# Side-chain swaps in a minibinder against a DUF2267 protein

The target is a DUF2267 domain-containing protein.

Target sequence: MDELIERLADKAGLDKSVAGKTIGIILAFLRNEGPQQPVQALIDSIPGAEAAIEAAGSSRSGLSRLIGGSGVMAMGTKLLGLGLSISDIKTIARELFKVGRDKIGAEQMAAIVDGTPGLRQFT

Starting binder sequence: SLRTLAKRLDEALDEADSELNKPKGDINFDDVSFILDIAKGAVMEAPAQSSSKEVKRLTKKYIRVFKLYLSR

Predicted starting complex, target first:
Amino acid sequence: MDELIERLADKAGLDKSVAGKTIGIILAFLRNEGPQQPVQALIDSIPGAEAAIEAAGSSRSGLSRLIGGSGVMAMGTKLLGLGLSISDIKTIARELFKVGRDKIGAEQMAAIVDGTPGLRQFT
Amino acid sequence: SLRTLAKRLDEALDEADSELNKPKGDINFDDVSFILDIAKGAVMEAPAQSSSKEVKRLTKKYIRVFKLYLSR
């Protein structure tokens, strides 16, 4: 997790705290909207990912019930609310996919991208 | 925060508008589509949190950029 945070913060020019929250939000989105097994494999490959996912979910509990319908739209809205630009979101998503390919292999990462609505735009 | 979200959404819609004004062969329609998808979601969320004048302005801006996208 710490290495991933450093990598994404450097690539996107983000504070480490913001980068950590961003990773949690993206992984929570994948858990909720993506194919269960390859997404769990990705989460398992990143030490501390479960804690980051839980932290991301607790910050908007009242609003989460109102926004929970549109996966990629809700994720993008939350990231814009953290102060990320559209360019930042694209950079982080592509870098996370690169790390995912290294961690769980191209086949499982492709299954996540193909099986999660809205993710093919980041390839 | 809502203020941060509104600022970033406004900037994102400006980026989409600027992209759509390029010659058609130079337009990255995937980038514009991505921005419009997020903006649609944000506009739907913003009314649930606030009915401020700024939210209404951003909704109108989203509609204008979306209409431009459909025209290209």

Nothing here is measured in a lab: every structure is a computed prediction, and so is the effect of every swap.

## L9I and G41L

Binder L9, in helix 1, grazes target L80, while binder G41, in helix 2, lies just within reach of target M73 and T77. Can you order a variant with L9I and G41L without worrying about losing binding?

No, binding is predicted to drop, and the variant cannot be placed reliably on the target. Leucine may need room that glycine does not, or the β-branched isoleucine may suit the helix less well. The starting design remains the parent sequence, on which the next variant is built.

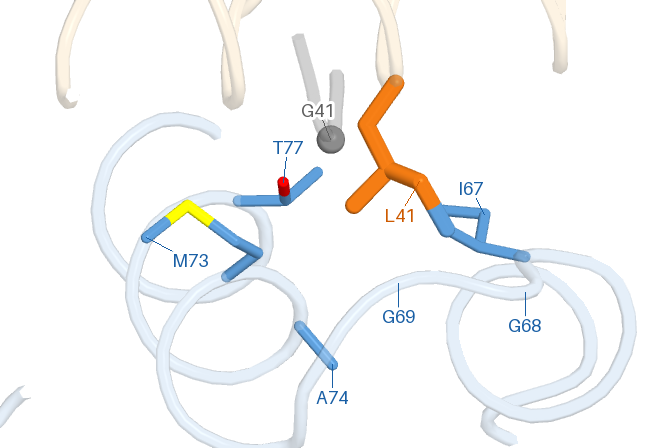
G41L near target M73, A74 and T77, with the old residue in gray, the new one in orange and target residues in blue. These views use one predicted model apiece and draw its polar contacts as dashes; the text follows the consensus of the predictions, so the two can differ.

## F34W

Binder F34, in helix 2, rests against target I86, Q121 and F122. What is your best estimate: does the larger ring system of F34W strengthen, weaken or preserve binding?

It preserves it, by this prediction. Tryptophan keeps those partners and adds target I89 and K90. Elsewhere, binder R8 gains target S85, while binder D37 loses target M73. The site seems to accept either aromatic residue without rewarding the extra size, so the parent sequence keeps F34.

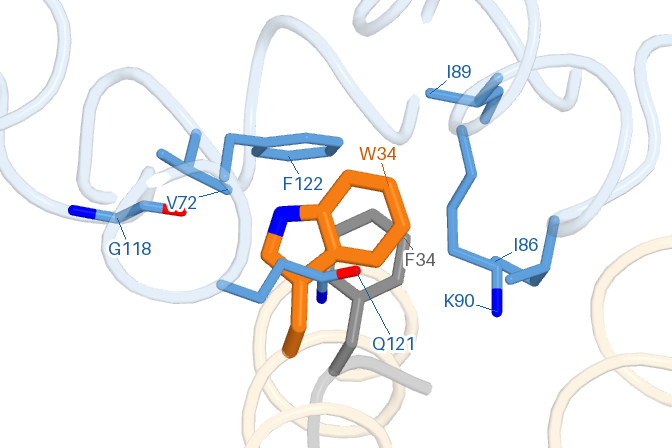
F34W among target I86, I89, K90, Q121 and F122.

## L5V and D30L

In helix 1, binder L5 lies against target T77, L80 and G81. In helix 2, binder D30 only brushes target Q121. Do L5V and D30L together make this a better binder?

No, a worse one in the prediction, with no dependable bound arrangement. Valine may be too short to cover leucine's patch, and D30L puts a greasy group beside a polar target residue. Either could be responsible, and neither is kept.

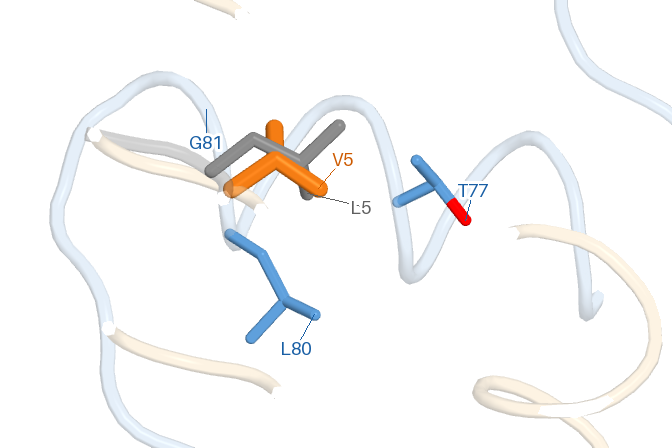
L5V beside target T77, L80 and G81.

## I35L and E45P

Both swaps fall in helix 2, where binder I35 touches target I86 and binder E45 touches target I67. Before I35L and E45P go on the order sheet, do they hurt binding?

Yes, predicted binding suffers badly, and the variant finds no convincing position on the target. Proline is the natural suspect because it cannot donate the backbone hydrogen bond a helix needs, but the altered branching at position 35 may also contribute. The parent sequence stands.

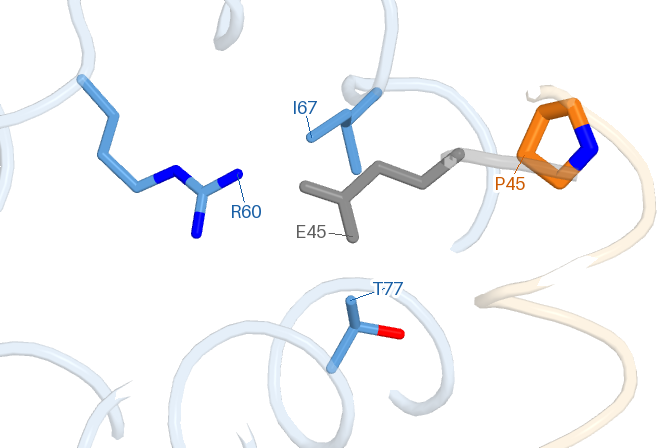
E45P, with the variant laid onto the earlier design's pose, near target R60, I67 and T77.

## T4I

Binder T4, early in helix 1, skims target L80, G81, L82 and G83. Does T4I, which replaces a hydroxyl with a hydrocarbon group, bring about stronger binding than that of the parent sequence?

Yes, much stronger binding is predicted. Isoleucine skims the same residues, and the differences appear elsewhere. Binder R8 gains target S85 and binder D30 gains target R120 and Q121, while binder F34 and D37 lose target I86 and M73, respectively. Isoleucine may steady the helix or suit the nonpolar surroundings, though its own contacts do not explain so large a gain. This variant becomes the parent sequence.

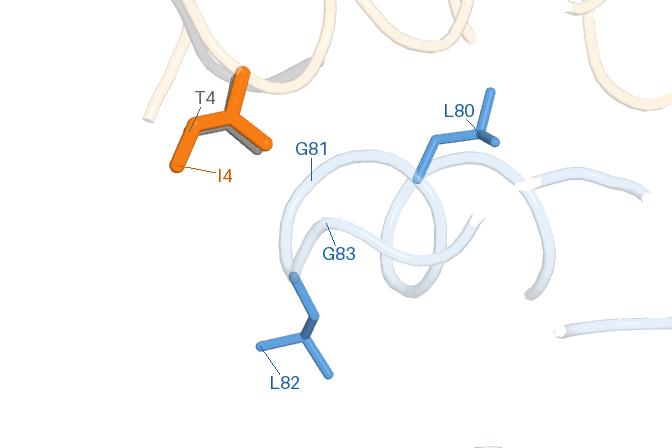
T4I alongside target L80, G81, L82 and G83.

## L5Q

Binder L5 covers target T77, L80 and G81 from helix 1. Can you order L5Q, which puts a polar amide there, and count on keeping binding?

No, predicted binding falls sharply. Glutamine retains only target L80, and a new hydrogen bond from binder S33 to target R120 does not make up for the loss. This patch probably needs leucine's broad nonpolar tip, so L5 stays.

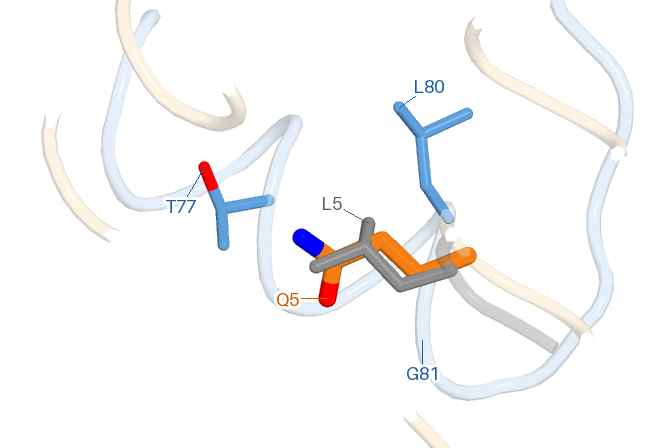
L5Q facing target T77, L80 and G81.

## E45D

In the current parent sequence, binder E45 stretches from helix 2 to target L63 and T77. E45D keeps the charge and removes one methylene. Would you estimate that it strengthens, weakens or preserves binding?

It weakens it greatly, by this prediction. Aspartate only grazes target G68 and G69. Farther away, binder D30 loses target R120 and Q121, and binder D31 loses its hydrogen bond to target Q121. Negative charge alone is apparently not enough, and reach seems to matter. E45 is retained.

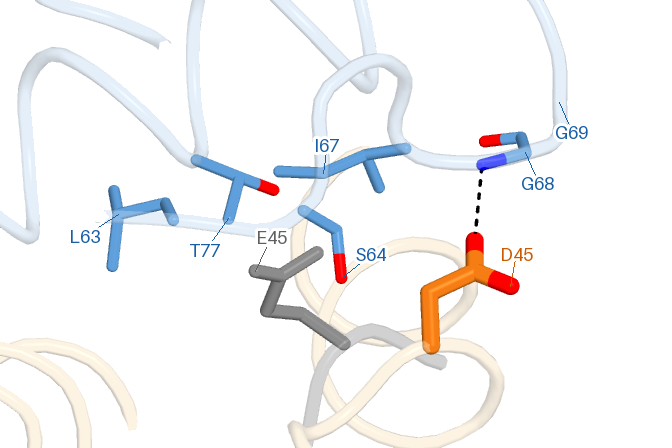
E45D with target L63, G68, G69 and T77.

## N28D

Binder N28 sits in the loop before helix 2 and has no lasting contact with the target. Does turning its amide into a carboxylate with N28D make this a better binder?

Yes, it is predicted to. Aspartate also stays clear of the target, so the contacts offer no explanation. It might stabilize the start of helix 2, or complement the positive charges of target K90 and R120 from a distance. N28D joins T4I in the parent sequence.

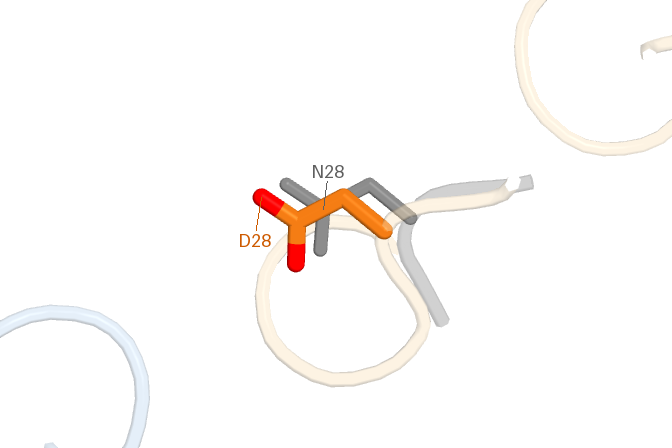
N28D in the binder's loop, with no target residue close enough to draw.

## I38L

Binder I38, midway along helix 2, nestles against target G76, L80 and I86. I38L keeps the size and moves the branch point. Before you order it, does it hurt binding?

Yes, modelled binding suffers severely. Leucine meets target M73 and G76, leaving L80 and I86, and the binder shifts. Binder F34 picks up target M73 and I86, but binder D30 loses target R120 and Q121, and binder D31 loses its hydrogen bond to target Q121. Isoleucine's exact shape probably helps seat the helix, and I38 stays.

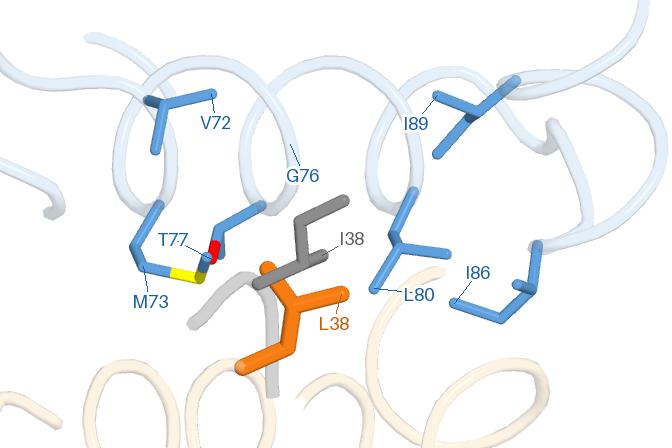
I38L among target M73, G76, L80 and I86.

## E45Y and Q49M

Late in helix 2, binder E45 leans on target L63 and T77, while binder Q49 has no regular partner on the target. Do E45Y and Q49M bring about stronger binding than that of the parent sequence?

No, predicted binding roughly matches it. Tyrosine lies against target L66 and I67 and hydrogen-bonds to the backbone of target G68, while methionine stays out of the interface. The ring's new contacts may simply replace those of glutamate. Neither swap is carried forward.

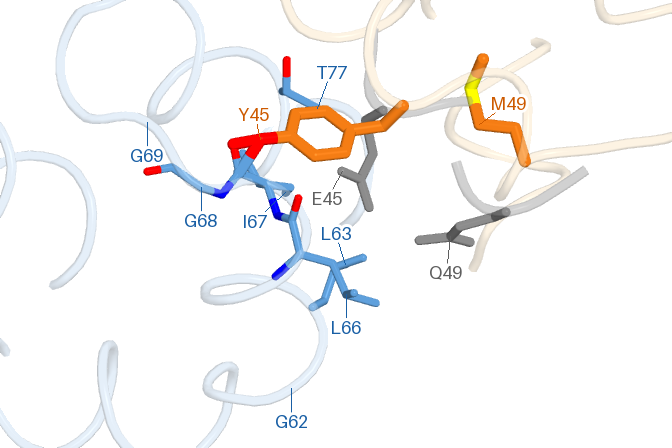
E45Y and Q49M, shown with target L63, L66, I67, G68 and T77.

## I4T and P47S

Binder I4, in helix 1, brushes target L80, G81 and G83. Binder P47, in helix 2, makes no consistent target contact. Can you order I4T with P47S without fear of losing binding?

Yes, binding is expected to improve. Threonine brushes the same residues, serine stays off the target, and binder L5 loses target T77, none of which explains the gain. Since isoleucine outperformed threonine earlier, a plausible reading is that removing proline relaxes helix 2, although P47S is not tested alone. Both swaps enter the parent sequence, which retains N28D.

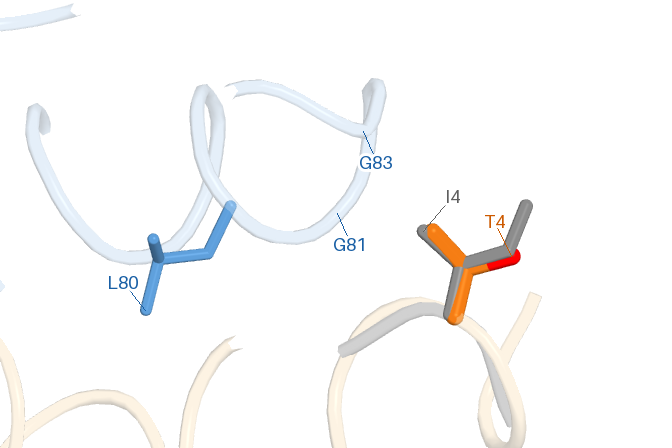
I4T next to target L80, G81 and G83.

## A42H

Binder A42, in helix 2, hydrogen-bonds through its backbone to target T77. What would you estimate for A42H: stronger, weaker or unchanged binding?

Far weaker, by this prediction. Histidine finds no stable partner on the target, and the hydrogen bond disappears. Binder L5, R8 and A12 lose target G81, S85 and I86, respectively, while binder S1, L9 and F34 gain contacts. The ring probably prevents the close approach that alanine allows, so A42 stays.

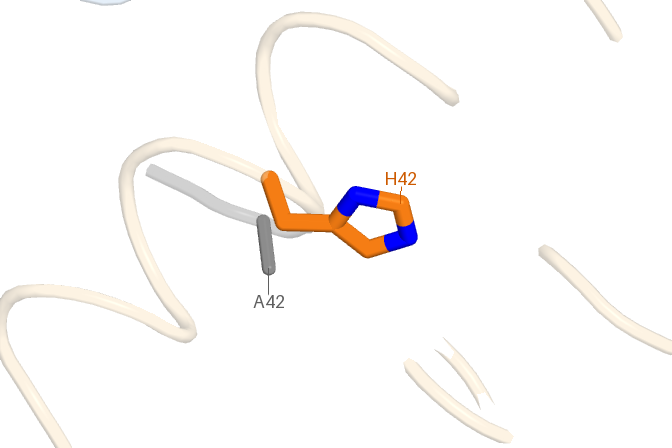
A42H, with the old binder laid onto the new pose and no target residue near enough to draw.

## R8N and D31S

From helix 1, binder R8 runs along target L80, G83, L84 and S85, hydrogen-bonding to the G83 backbone. From helix 2, binder D31 forms a salt bridge with target K90 and a hydrogen bond with target Q121. Do R8N and D31S make a better binder?

No, it is predicted to be much the same. Asparagine touches target L80 and hydrogen-bonds to the backbone of target L80 and L84, while serine hydrogen-bonds to target K90. These smaller polar residues may be adequate substitutes, though opposing effects could also cancel. The parent sequence is unchanged.

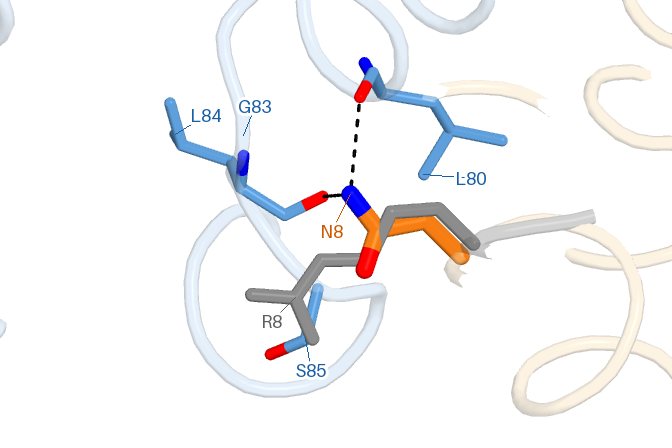
R8N beside target L80, G83, L84 and S85.

## E45Y

This variant changes only binder E45, the helix 2 residue resting on target L63 and T77. Before E45Y goes on the order sheet, does it hurt binding?

No, it is essentially neutral in the prediction. Tyrosine keeps both partners and adds target L66, which binder A48 now touches too, and binder L5 regains target T77. Once a side chain reaches this patch, extra contact seems to add little. The parent sequence keeps E45.

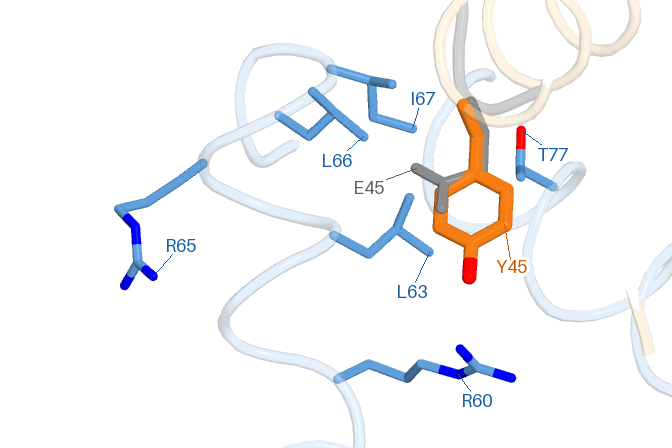
E45Y near target L63, L66 and T77.

## A12F and D31Y

Binder A12, in helix 1, touches target I86, and binder D31, in helix 2, pairs with target K90 and Q121. Do the aromatic swaps A12F and D31Y bring about stronger binding than that of the parent sequence?

No, computed binding weakens greatly. Phenylalanine reaches target L80, S85, I86 and I89. Tyrosine meets target Q121 and F122 and hydrogen-bonds to K90, but the salt bridge is gone. Binder D30 loses target R120 and Q121, and binder F34 loses target I89. One or both rings may displace neighboring contacts, and neither is kept.

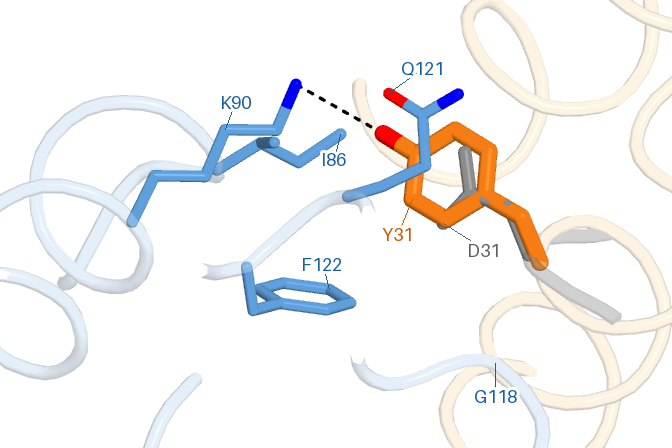
D31Y, with the old binder laid onto the new pose, near target K90, Q121 and F122.

## L9F

Binder L9, in helix 1, makes only glancing contact with target L80. Can you order L9F without worrying about binding?

No, binding is predicted to drop. Phenylalanine makes the same faint contact, so the interface gives no clear reason. The ring may fit less well within the binder itself. L9 stays.

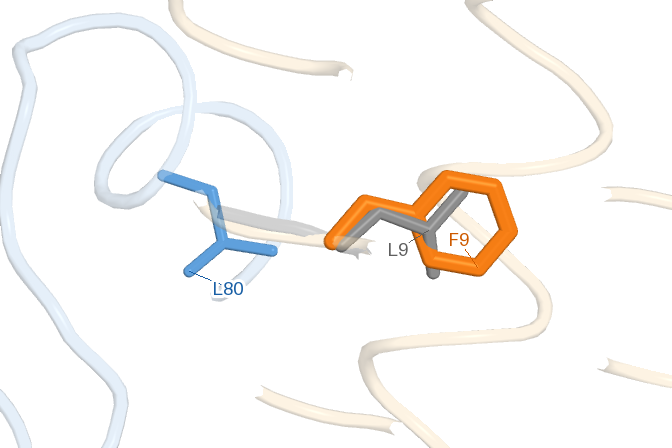
L9F near target L80.

## D31E

Binder D31, in helix 2, holds target K90 by a salt bridge and target Q121 by a hydrogen bond. Would you estimate that the longer acid of D31E strengthens, weakens or preserves binding?

It preserves it, by this prediction. Glutamate keeps the salt bridge and still touches target Q121, without the hydrogen bond. Binder E15 loses target I86, and binder F34 loses target K90. The flexible lysine can probably accommodate either acid. The parent sequence keeps D31.

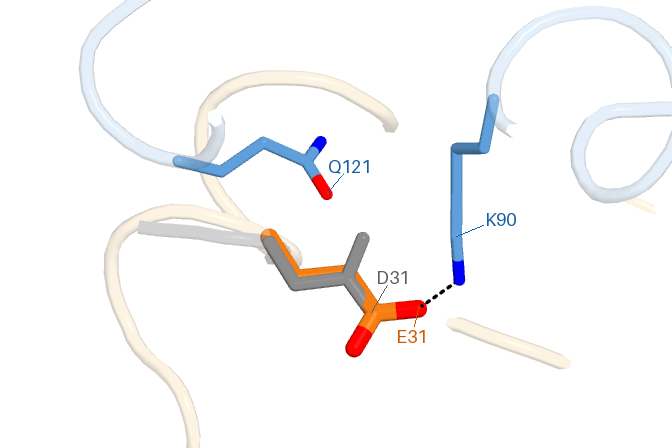
D31E with target K90 and Q121.

## What this target wants from a binder

The best design differs from the start only by N28D and P47S, since T4I is reversed along the way. Its interface is confidently modelled, and its predicted binding is far stronger than that of the starting design.

Final binder sequence: SLRTLAKRLDEALDEADSELNKPKGDIDFDDVSFILDIAKGAVMEASAQSSSKEVKRLTKKYIRVFKLYLSR

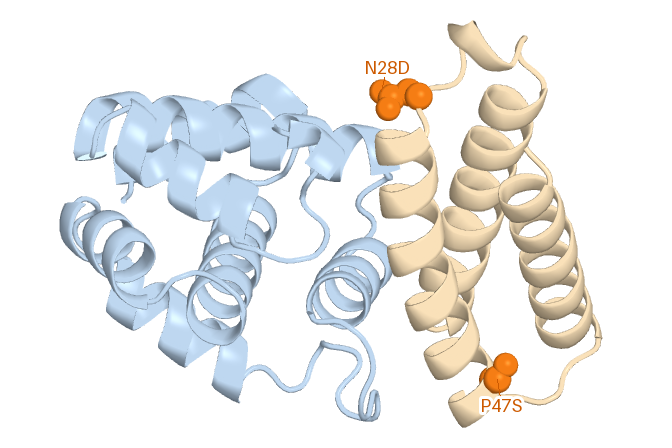
The final complex, with the target in pale blue, the binder in pale orange and side chains that differ from the start as orange spheres.

The predictions favor a closely fitted nonpolar center. On the binder, that means leucine at position 5 against target L80 and G81, and isoleucine at 38 against target V72, G76, L80 and I86. An aromatic residue at 34 meets target I89, K90, Q121 and F122, while binder A12 and I35 flank target I86. Small residues appear best at binder positions 41 and 42, whose backbones hydrogen-bond to target T77, though only 42 is tested alone.

The edges look more tolerant. Binder R8 bonds to the target backbone, and binder D30 and D31 pair with target R120 and K90. Predicted binding holds with D31E, or with R8N and D31S together. Binder position 45 seems to need the reach of glutamate or tyrosine. Away from the interface, the predictions favor aspartate at 28 and probably serine over proline at 47.

They argue against making binder L5 polar, changing the branching of I38, shortening E45, or adding rings at 9, at 42, or at 12 and 31 together. Proline within helix 2 also looks best avoided.